# Editing a minibinder against an actinomycete polyketide cyclase family protein

The target was an actinomycete protein of the polyketide cyclase / dehydrase and lipid transport family. Its site combined hydrophobic helical surface, several acidic side chains and the neighboring strand and loops.

Target sequence: MRVYEIDRSVAIRRPPDAVFALLADVQDVEPIPRRAPVEMVKEPLGATRIGTRWHERVRLLPGWWLRIESVVTELREPNLLGMDFRSRPWSGHLTYEISTDGDRGSVLHHHEILRVHRPLSALTRPIGRALERHIRERLADLRLVLEEGAPT

Starting binder sequence: MWTEEQRFERVERWGKELEEIVKKFGEDSEVAKKAREKLEEYREMAKNPKAFVEAIYENYLFKKALEKAAE

The predicted pose of the binder on its target:
């Protein structure tokens, strides 16, 4: 097992509650284009709260599904959302911390601990670099969505 | 980012959530009627990516108001 820890922030020109609303609803922000169908079930239904679970299935190949489960473990509106996640090749914990930045802005901080299981953990450096790039690109996409409605 | 189909799928998920929240008020209540009206608005907003981001925020606020009213 190999552990990665990443911290990255982005400034967003939307107030913290708007940023939080997106994060609380969108648990599976995927890069585009996506080739794989995704099925997602939220339990229980209703506003996101501590203990809310997301059961996600991503079809990687015909007949082959990756299952990812997440559970909200920390929540303090509009400043903190934290969750544990788990799948067969990896598991971990992420938090989004949102602070005020001026009159109408926010800073969104993404902290993530990723545990990569064997045998995938043998690819130590490529995985760490891919994770950092992935998080950077996701935060940039989130900023674009919140500020401009992002192109499809 | 989301395709148009993914946006509509998300709105339908919101619909199921809203139905569950308003169940305690009754199907014929003004609250349940309002939720169905909001869901139709969200469906229209989901046709445009920028409008969809606003729908996310509106639904978030609406869900909070409904759950506060149920206390």
């Amino acid at each position: 097992m190999r552990v990665y820890e990443i911290d990255r922030s982005v400034a967003i020109r939307r107030p913290p509650d708007a940023v939080f609303a997106l994060l609380a609803d969108v648990q599976d922000v995927e890069p585009i284009p996506r080739r794989a169908p995704v099925e997602m079930v939220k339990e229980p239904l209703g506003a996101t709260r501590i203990g809310t679970r997301w059961h996600e299935r991503v079809r990687l190949l015909p007949g082959w599904w990756l299952r990812i489960e997440s559970v909200v473990t920390e929540l303090r509106e509009p400043n903190l959302l934290g969750m544990d996640f788990r799948s067969r090749p990896w598991s971990g914990h992420l938090t989004y911390e949102i602070s005020t930045d001026g009159d109408r802005g926010s800073v969104l901080h993404h902290h993530e601990i990723l545990r990569v299981h064997r045998p995938l953990s043998a690819l130590t450096r490529p995985i760490g670099r891919a994770l950092e790039r992935h998080i950077r690109e996701r935060l940039a996409d989130l900023r674009l969505v919140l500020e401009e409605g992002a192109p499809t | 980012m989301w395709t148009e189909e993914q946006r509509f799928e998300r709105v339908e998920r919101w619909g199921k959530e809203l139905e569950e929240i308003v169940k305690k008020f009754g199907e014929d209540s003004e609250v349940a009627k309002k939720a169905r009206e909001k869901l139709e608005e969200y469906r229209e907003m989901a046709k445009n990516p920028k409008a969809f981001v606003e729908a996310i925020y509106e639904n978030y606020l609406f869900k909070k108001a409904l759950e506060k009213a149920a206390e």

The 71-residue binder laid helix 3 across target Ala21, Leu22 and Val145, while helix 1 reached target Asp25, Lys42 and Leu45. Edits always refer to the binder, and each mutant was built from the running best, which changed only where stated. All structures and binding effects here were computed, not measured.

## 1. I56T and K64F

With I56T and K64F, predicted binding was far looser than for the starting design. On binder helix 3, Ile56 had rested against target Leu22, and Lys64 had formed a salt bridge with target Glu77. The mutant had no reliable pose; losing either the hydrophobic contact or the charge pair could explain that.

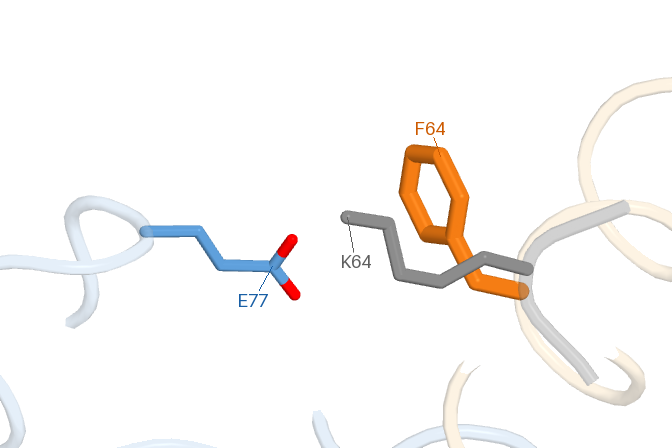
K64F overlaid on the earlier pose near target Glu77, with the old side chain gray, the new one orange and the target blue. Only one of the repeated predictions is pictured each time, with dashes for its possible hydrogen bonds; the description keeps to bonds found in a majority of the models.

## 2. E54K and Y60R

E54K and Y60R, within helix 3, were predicted to strongly disfavor binding. Binder Glu54 had paired with target Arg14, while Tyr60 had covered target Phe20 and Ala21 and hydrogen-bonded to Glu77. No convincing complex emerged, plausibly because one edit reversed a paired charge and the other put a charge on a nonpolar patch.

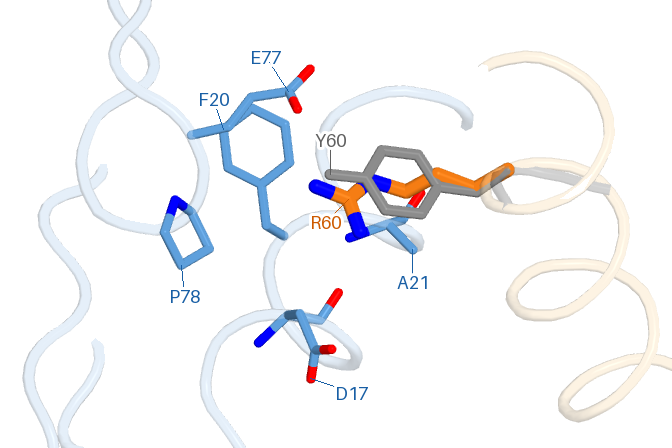
Y60R overlaid on the earlier pose, with target Asp17, Phe20, Ala21 and Glu77.

## 3. R7L and Y60H

R7L and Y60H, placed in the running best, shifted computed binding sharply for the worse. The pose became uncertain. Binder Arg7, on helix 1, had made no steady contact, so suspicion fell mainly on the smaller, more polar histidine replacing the tyrosine over target Phe20 and Ala21.

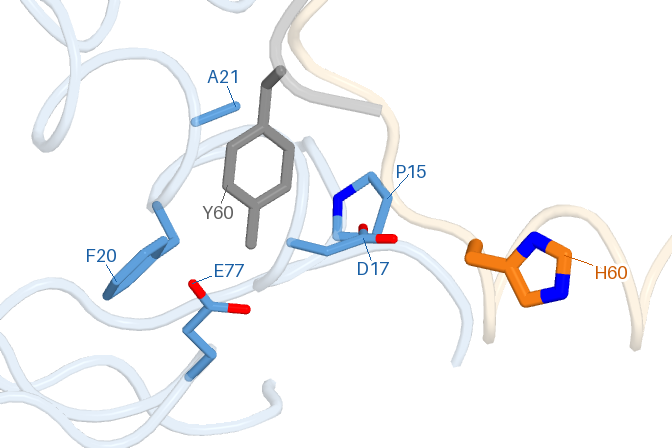
Y60H overlaid on the earlier pose, with target Phe20, Ala21 and Glu77.

## 4. R10M and P49I

The binder bearing R10M and P49I was expected to stick far worse than the running best, and could not be placed reliably. Its Arg10, on helix 1, had formed salt bridges with target Asp25 and Asp28, which methionine cannot do. Binder Pro49 had only grazed target Gly149 and Ala150, though it may have helped shape helix 3.

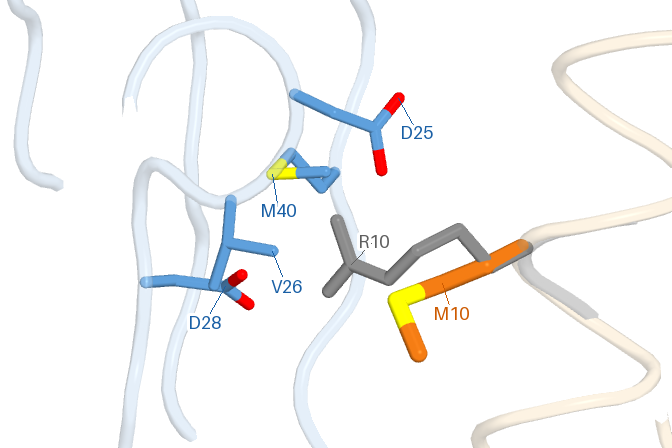
R10M overlaid on the earlier pose, with target Asp25, Val26, Asp28 and Met40.

## 5. Q6M and I56W

With Q6M and I56W, predicted binding was far tighter, and this mutant became the running best. Binder Trp56 kept the isoleucine's contact with target Leu22, extended to Asp25 and Val26, and hydrogen-bonded to the Ala21 backbone. An indole offers both a broad surface and an NH donor, which probably suited this spot.

On helix 1, Met6 reached target Arg34, where glutamine had had no steady partner, so both edits may have contributed. Elsewhere, binder Trp14 lost its hydrogen bond to target Asp25.

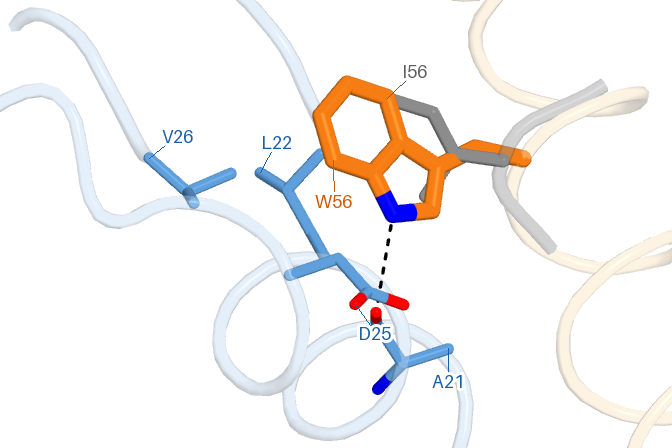
I56W with target Ala21, Leu22, Asp25 and Val26.

## 6. W56I and A65E

W56I and A65E, within helix 3, were predicted to disfavor binding. Binder Ile56 touched target Leu22 and Asp25 but gave up Val26 and the Ala21 hydrogen bond, although binder Trp14 regained its bond to target Asp25. Position 65 had no steady contact before or after, which suggested, without proving, that losing the tryptophan caused the decline.

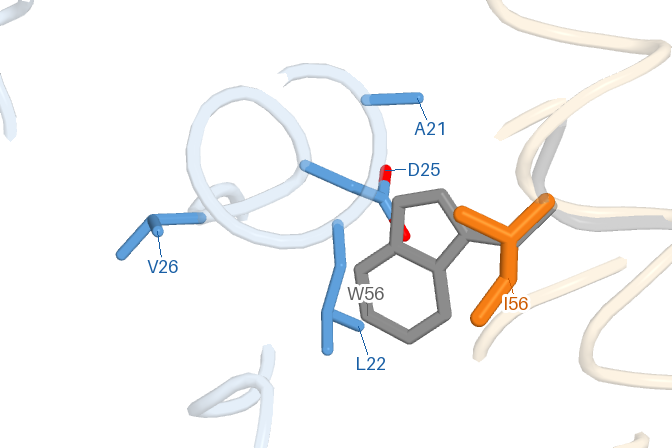
W56I with target Ala21, Leu22, Asp25 and Val26.

## 7. Y60F and F62L

Y60F and F62L, placed in the running best, shifted computed binding favorably, and both were carried forward. Binder Phe60 gave up the hydrogen bond to target Glu77 but still lay against it, Phe20 and Ala21, and now reached Ala24. The ring therefore seemed to matter more than the hydroxyl.

Binder position 62 stayed out of steady contact, though an indirect contribution remained possible. Binder Met1 and Arg13 also picked up target Thr152 and Met40, respectively.

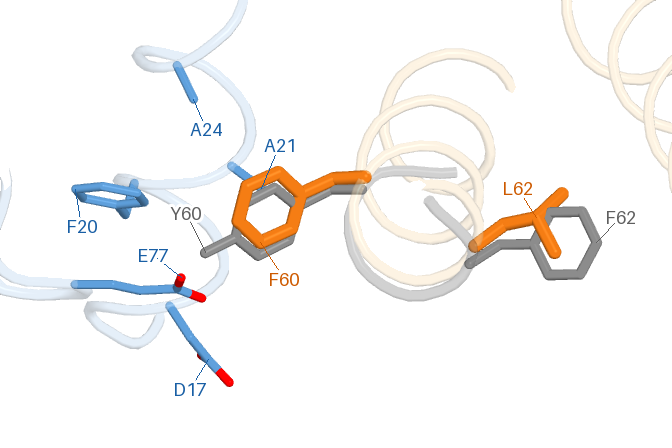
Y60F and F62L with target Phe20, Ala21, Ala24 and Glu77.

## 8. P49E and Y57V

The binder bearing P49E and Y57V was expected to stick far worse than the running best. Along helix 3, Pro49 had by now settled against target Gly149 and Ala150, and Tyr57 had spanned target Asp17, Ala18 and Ala21. No dependable pose remained. Valine was probably too short to replace the ring, and the new charge may have added to the cost.

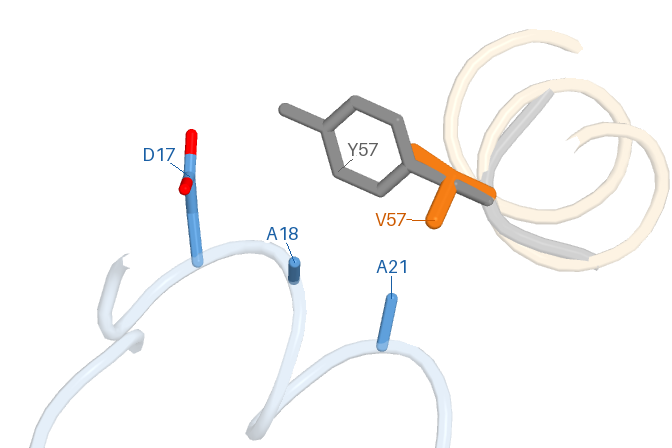
Y57V overlaid on the earlier pose, with target Asp17, Ala18 and Ala21.

## 9. K50E and F60L

With K50E and F60L, predicted binding was far looser, and the pose was unresolved. Binder Lys50 had leaned on target Glu148, so a glutamate there risked repulsion. Leucine kept position 60 hydrophobic but lacked the flat ring that had covered target Phe20, Ala21 and Ala24. The two effects could not be separated.

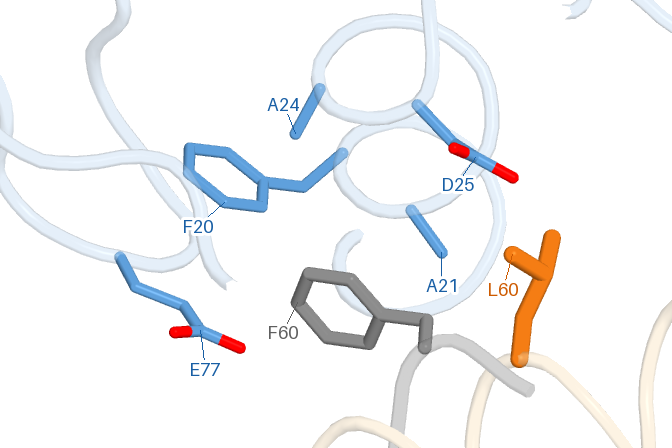
F60L with target Phe20, Ala21, Ala24 and Glu77.

## 10. E20F and F60E

E20F and F60E, within the binding surface, were predicted to strongly disfavor binding. Binder Glu20, on helix 1, had rested against target Leu45. Without a trustworthy pose the cause was uncertain, but Glu60 would have brought a carboxylate onto a nonpolar patch beside target Glu77.

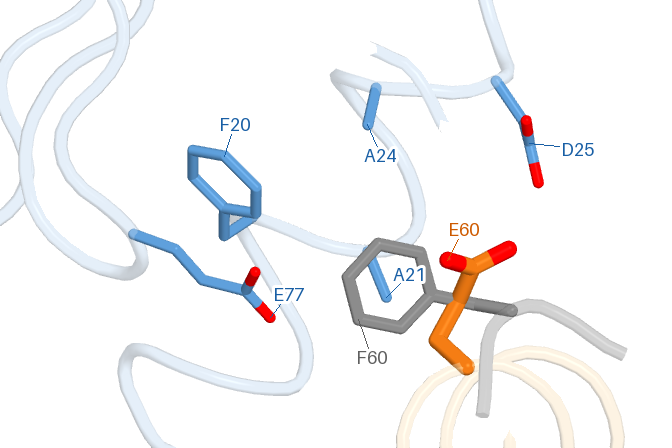
F60E with target Phe20, Ala21, Asp25 and Glu77.

## 11. K16D and E20V

K16D and E20V, placed in the running best, shifted computed binding steeply downward and left no clear pose. Binder Lys16 had only brushed target Leu45, which binder Glu20 contacted more fully. These modest contacts hardly explained the loss. Aspartate and valine are both relatively poor helix formers, so helix 1 itself may have suffered.

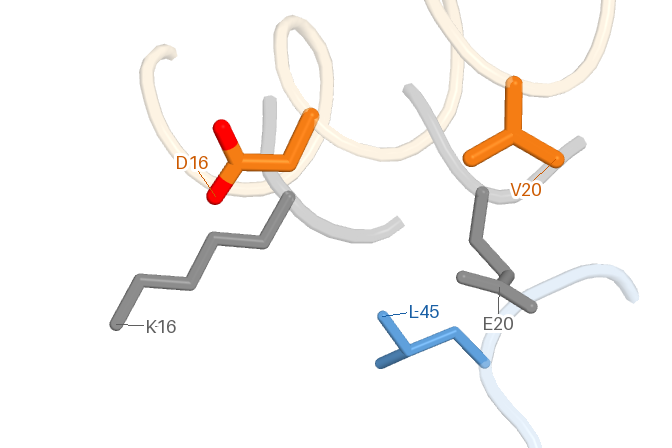
E20V and K16D with target Leu45.

## 12. F60M and K64E

The binder bearing F60M and K64E was expected to stick far worse than the running best. Its Phe60 and Lys64 had both touched target Glu77, the lysine through a salt bridge. The mutant found no settled placement, perhaps because a flexible chain replaced the ring while repulsion replaced attraction.

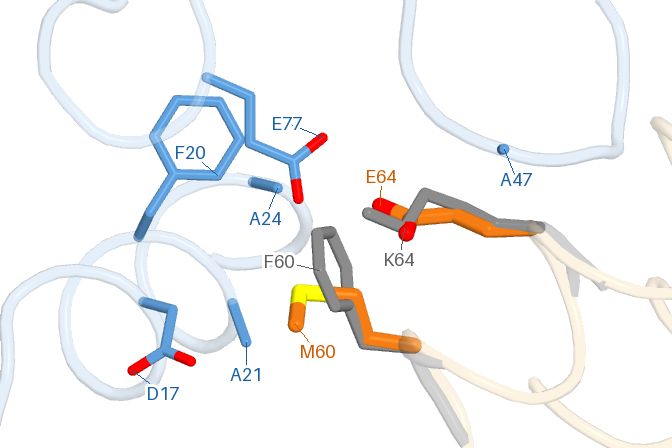
F60M and K64E overlaid on the earlier pose, with target Phe20, Ala21, Ala24 and Glu77.

## 13. E17D and K63R

With E17D and K63R, predicted binding was far looser. Binder Glu17, on helix 1, had paired with target Lys42, lain against Leu45 and hydrogen-bonded to the Gly46 backbone; the shorter aspartate scarcely reached Gly46. Binder Lys63 had paired with target Asp25, whereas arginine only skimmed Gly46 and Ala47.

Helix 1 also lost other packing against target Met40, Leu45 and Gly46. Since both edits preserved charge, side-chain length and shape were the likely cause.

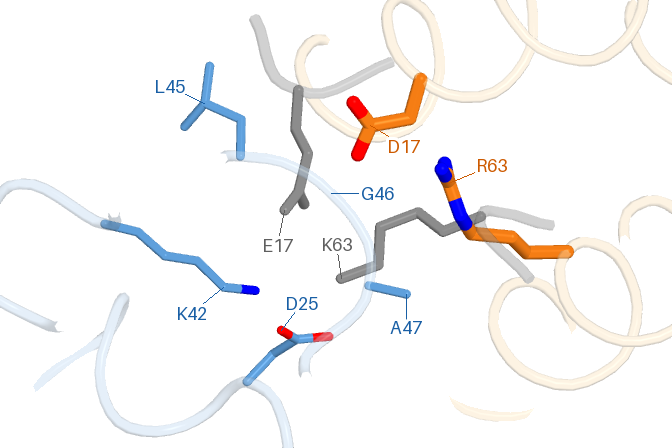
K63R and E17D with target Asp25, Lys42, Leu45, Gly46 and Ala47.

## 14. E54D and Y57L

E54D and Y57L, within helix 3, were predicted to disfavor binding. Binder Asp54 kept the salt bridge to target Arg14, but Leu57 touched only target Ala18, losing Asp17 and Ala21. That smaller footprint seemed the likelier explanation.

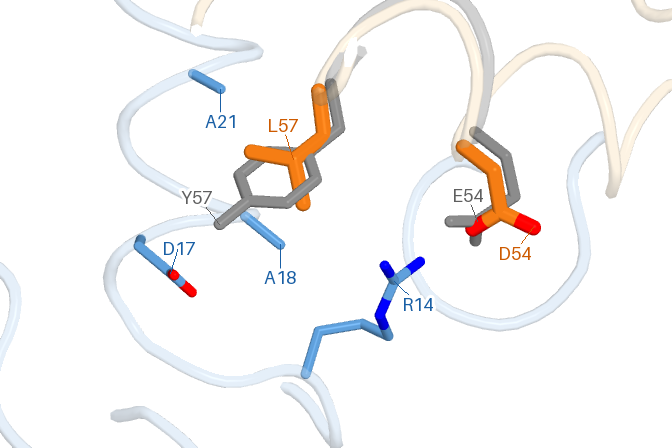
Y57L and E54D with target Arg14, Asp17, Ala18 and Ala21.

## 15. E20G and Y57K

E20G and Y57K, placed in the running best, shifted computed binding very unfavorably, with no credible pose. Glycine removed the side chain that had met target Leu45 and may have loosened helix 1. Lysine was probably a poor substitute for a ring over target Ala18 and Ala21, even with Asp17 nearby.

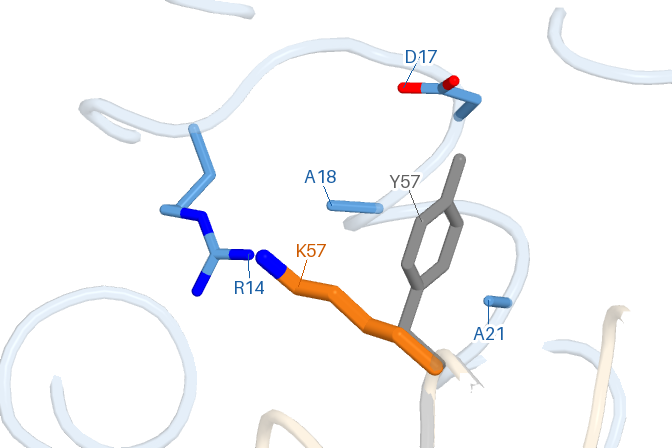
Y57K overlaid on the earlier pose, with target Arg14, Asp17, Ala18 and Ala21.

## 16. E20K and K64E

The binder bearing E20K and K64E was expected to stick far worse than the running best, and its placement was uncertain. Binder Glu64 would again have faced target Glu77, though changing the partner of target Leu45 could also have contributed.

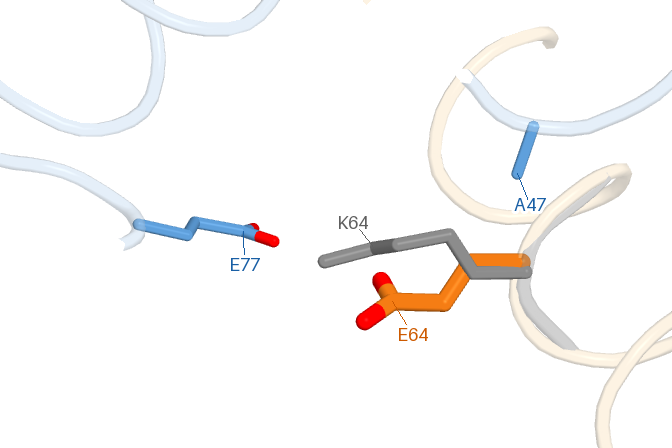
K64E overlaid on the earlier pose, with target Ala47 and Glu77.

## What this target wants from a binder

The best design was mutant 7, which carried Q6M, I56W, Y60F and F62L and was predicted to bind far better than the start.

Final binder sequence: MWTEEMRFERVERWGKELEEIVKKFGEDSEVAKKAREKLEEYREMAKNPKAFVEAWYENFLLKKALEKAAE

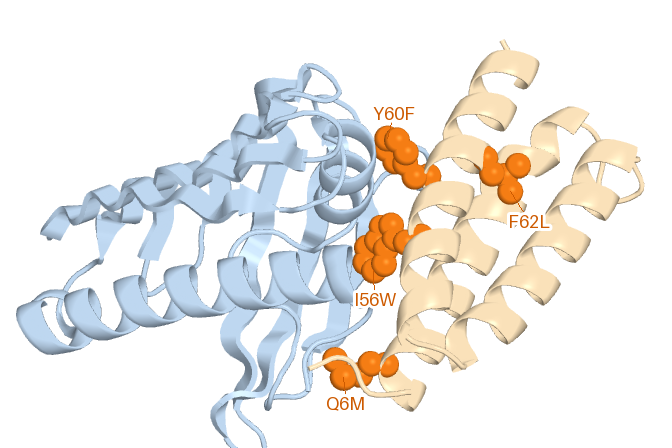
The final complex, with the target pale blue, the binder pale orange and side chains differing from the start as orange spheres.

The predictions favored an aromatic face on binder helix 3: tryptophan at 56 against target Leu22 and Val26, tyrosine at 57 over target Asp17, Ala18 and Ala21, and phenylalanine at 60 over target Phe20, Ala21 and Ala24. Around it, they favored keeping binder Glu54, Lys63 and Lys64 opposite target Arg14, Asp25 and Glu77, respectively. On helix 1, the preferred design retained Glu17 and Glu20 against the target stretch from Lys42 to Gly46.

Because edits came in pairs, each single-position preference remained an inference. Taken together, the predictions argued against aliphatic or charged replacements for the rings, reversing the surrounding charges, assuming that same-charge swaps are harmless, and putting poor helix formers into helix 1.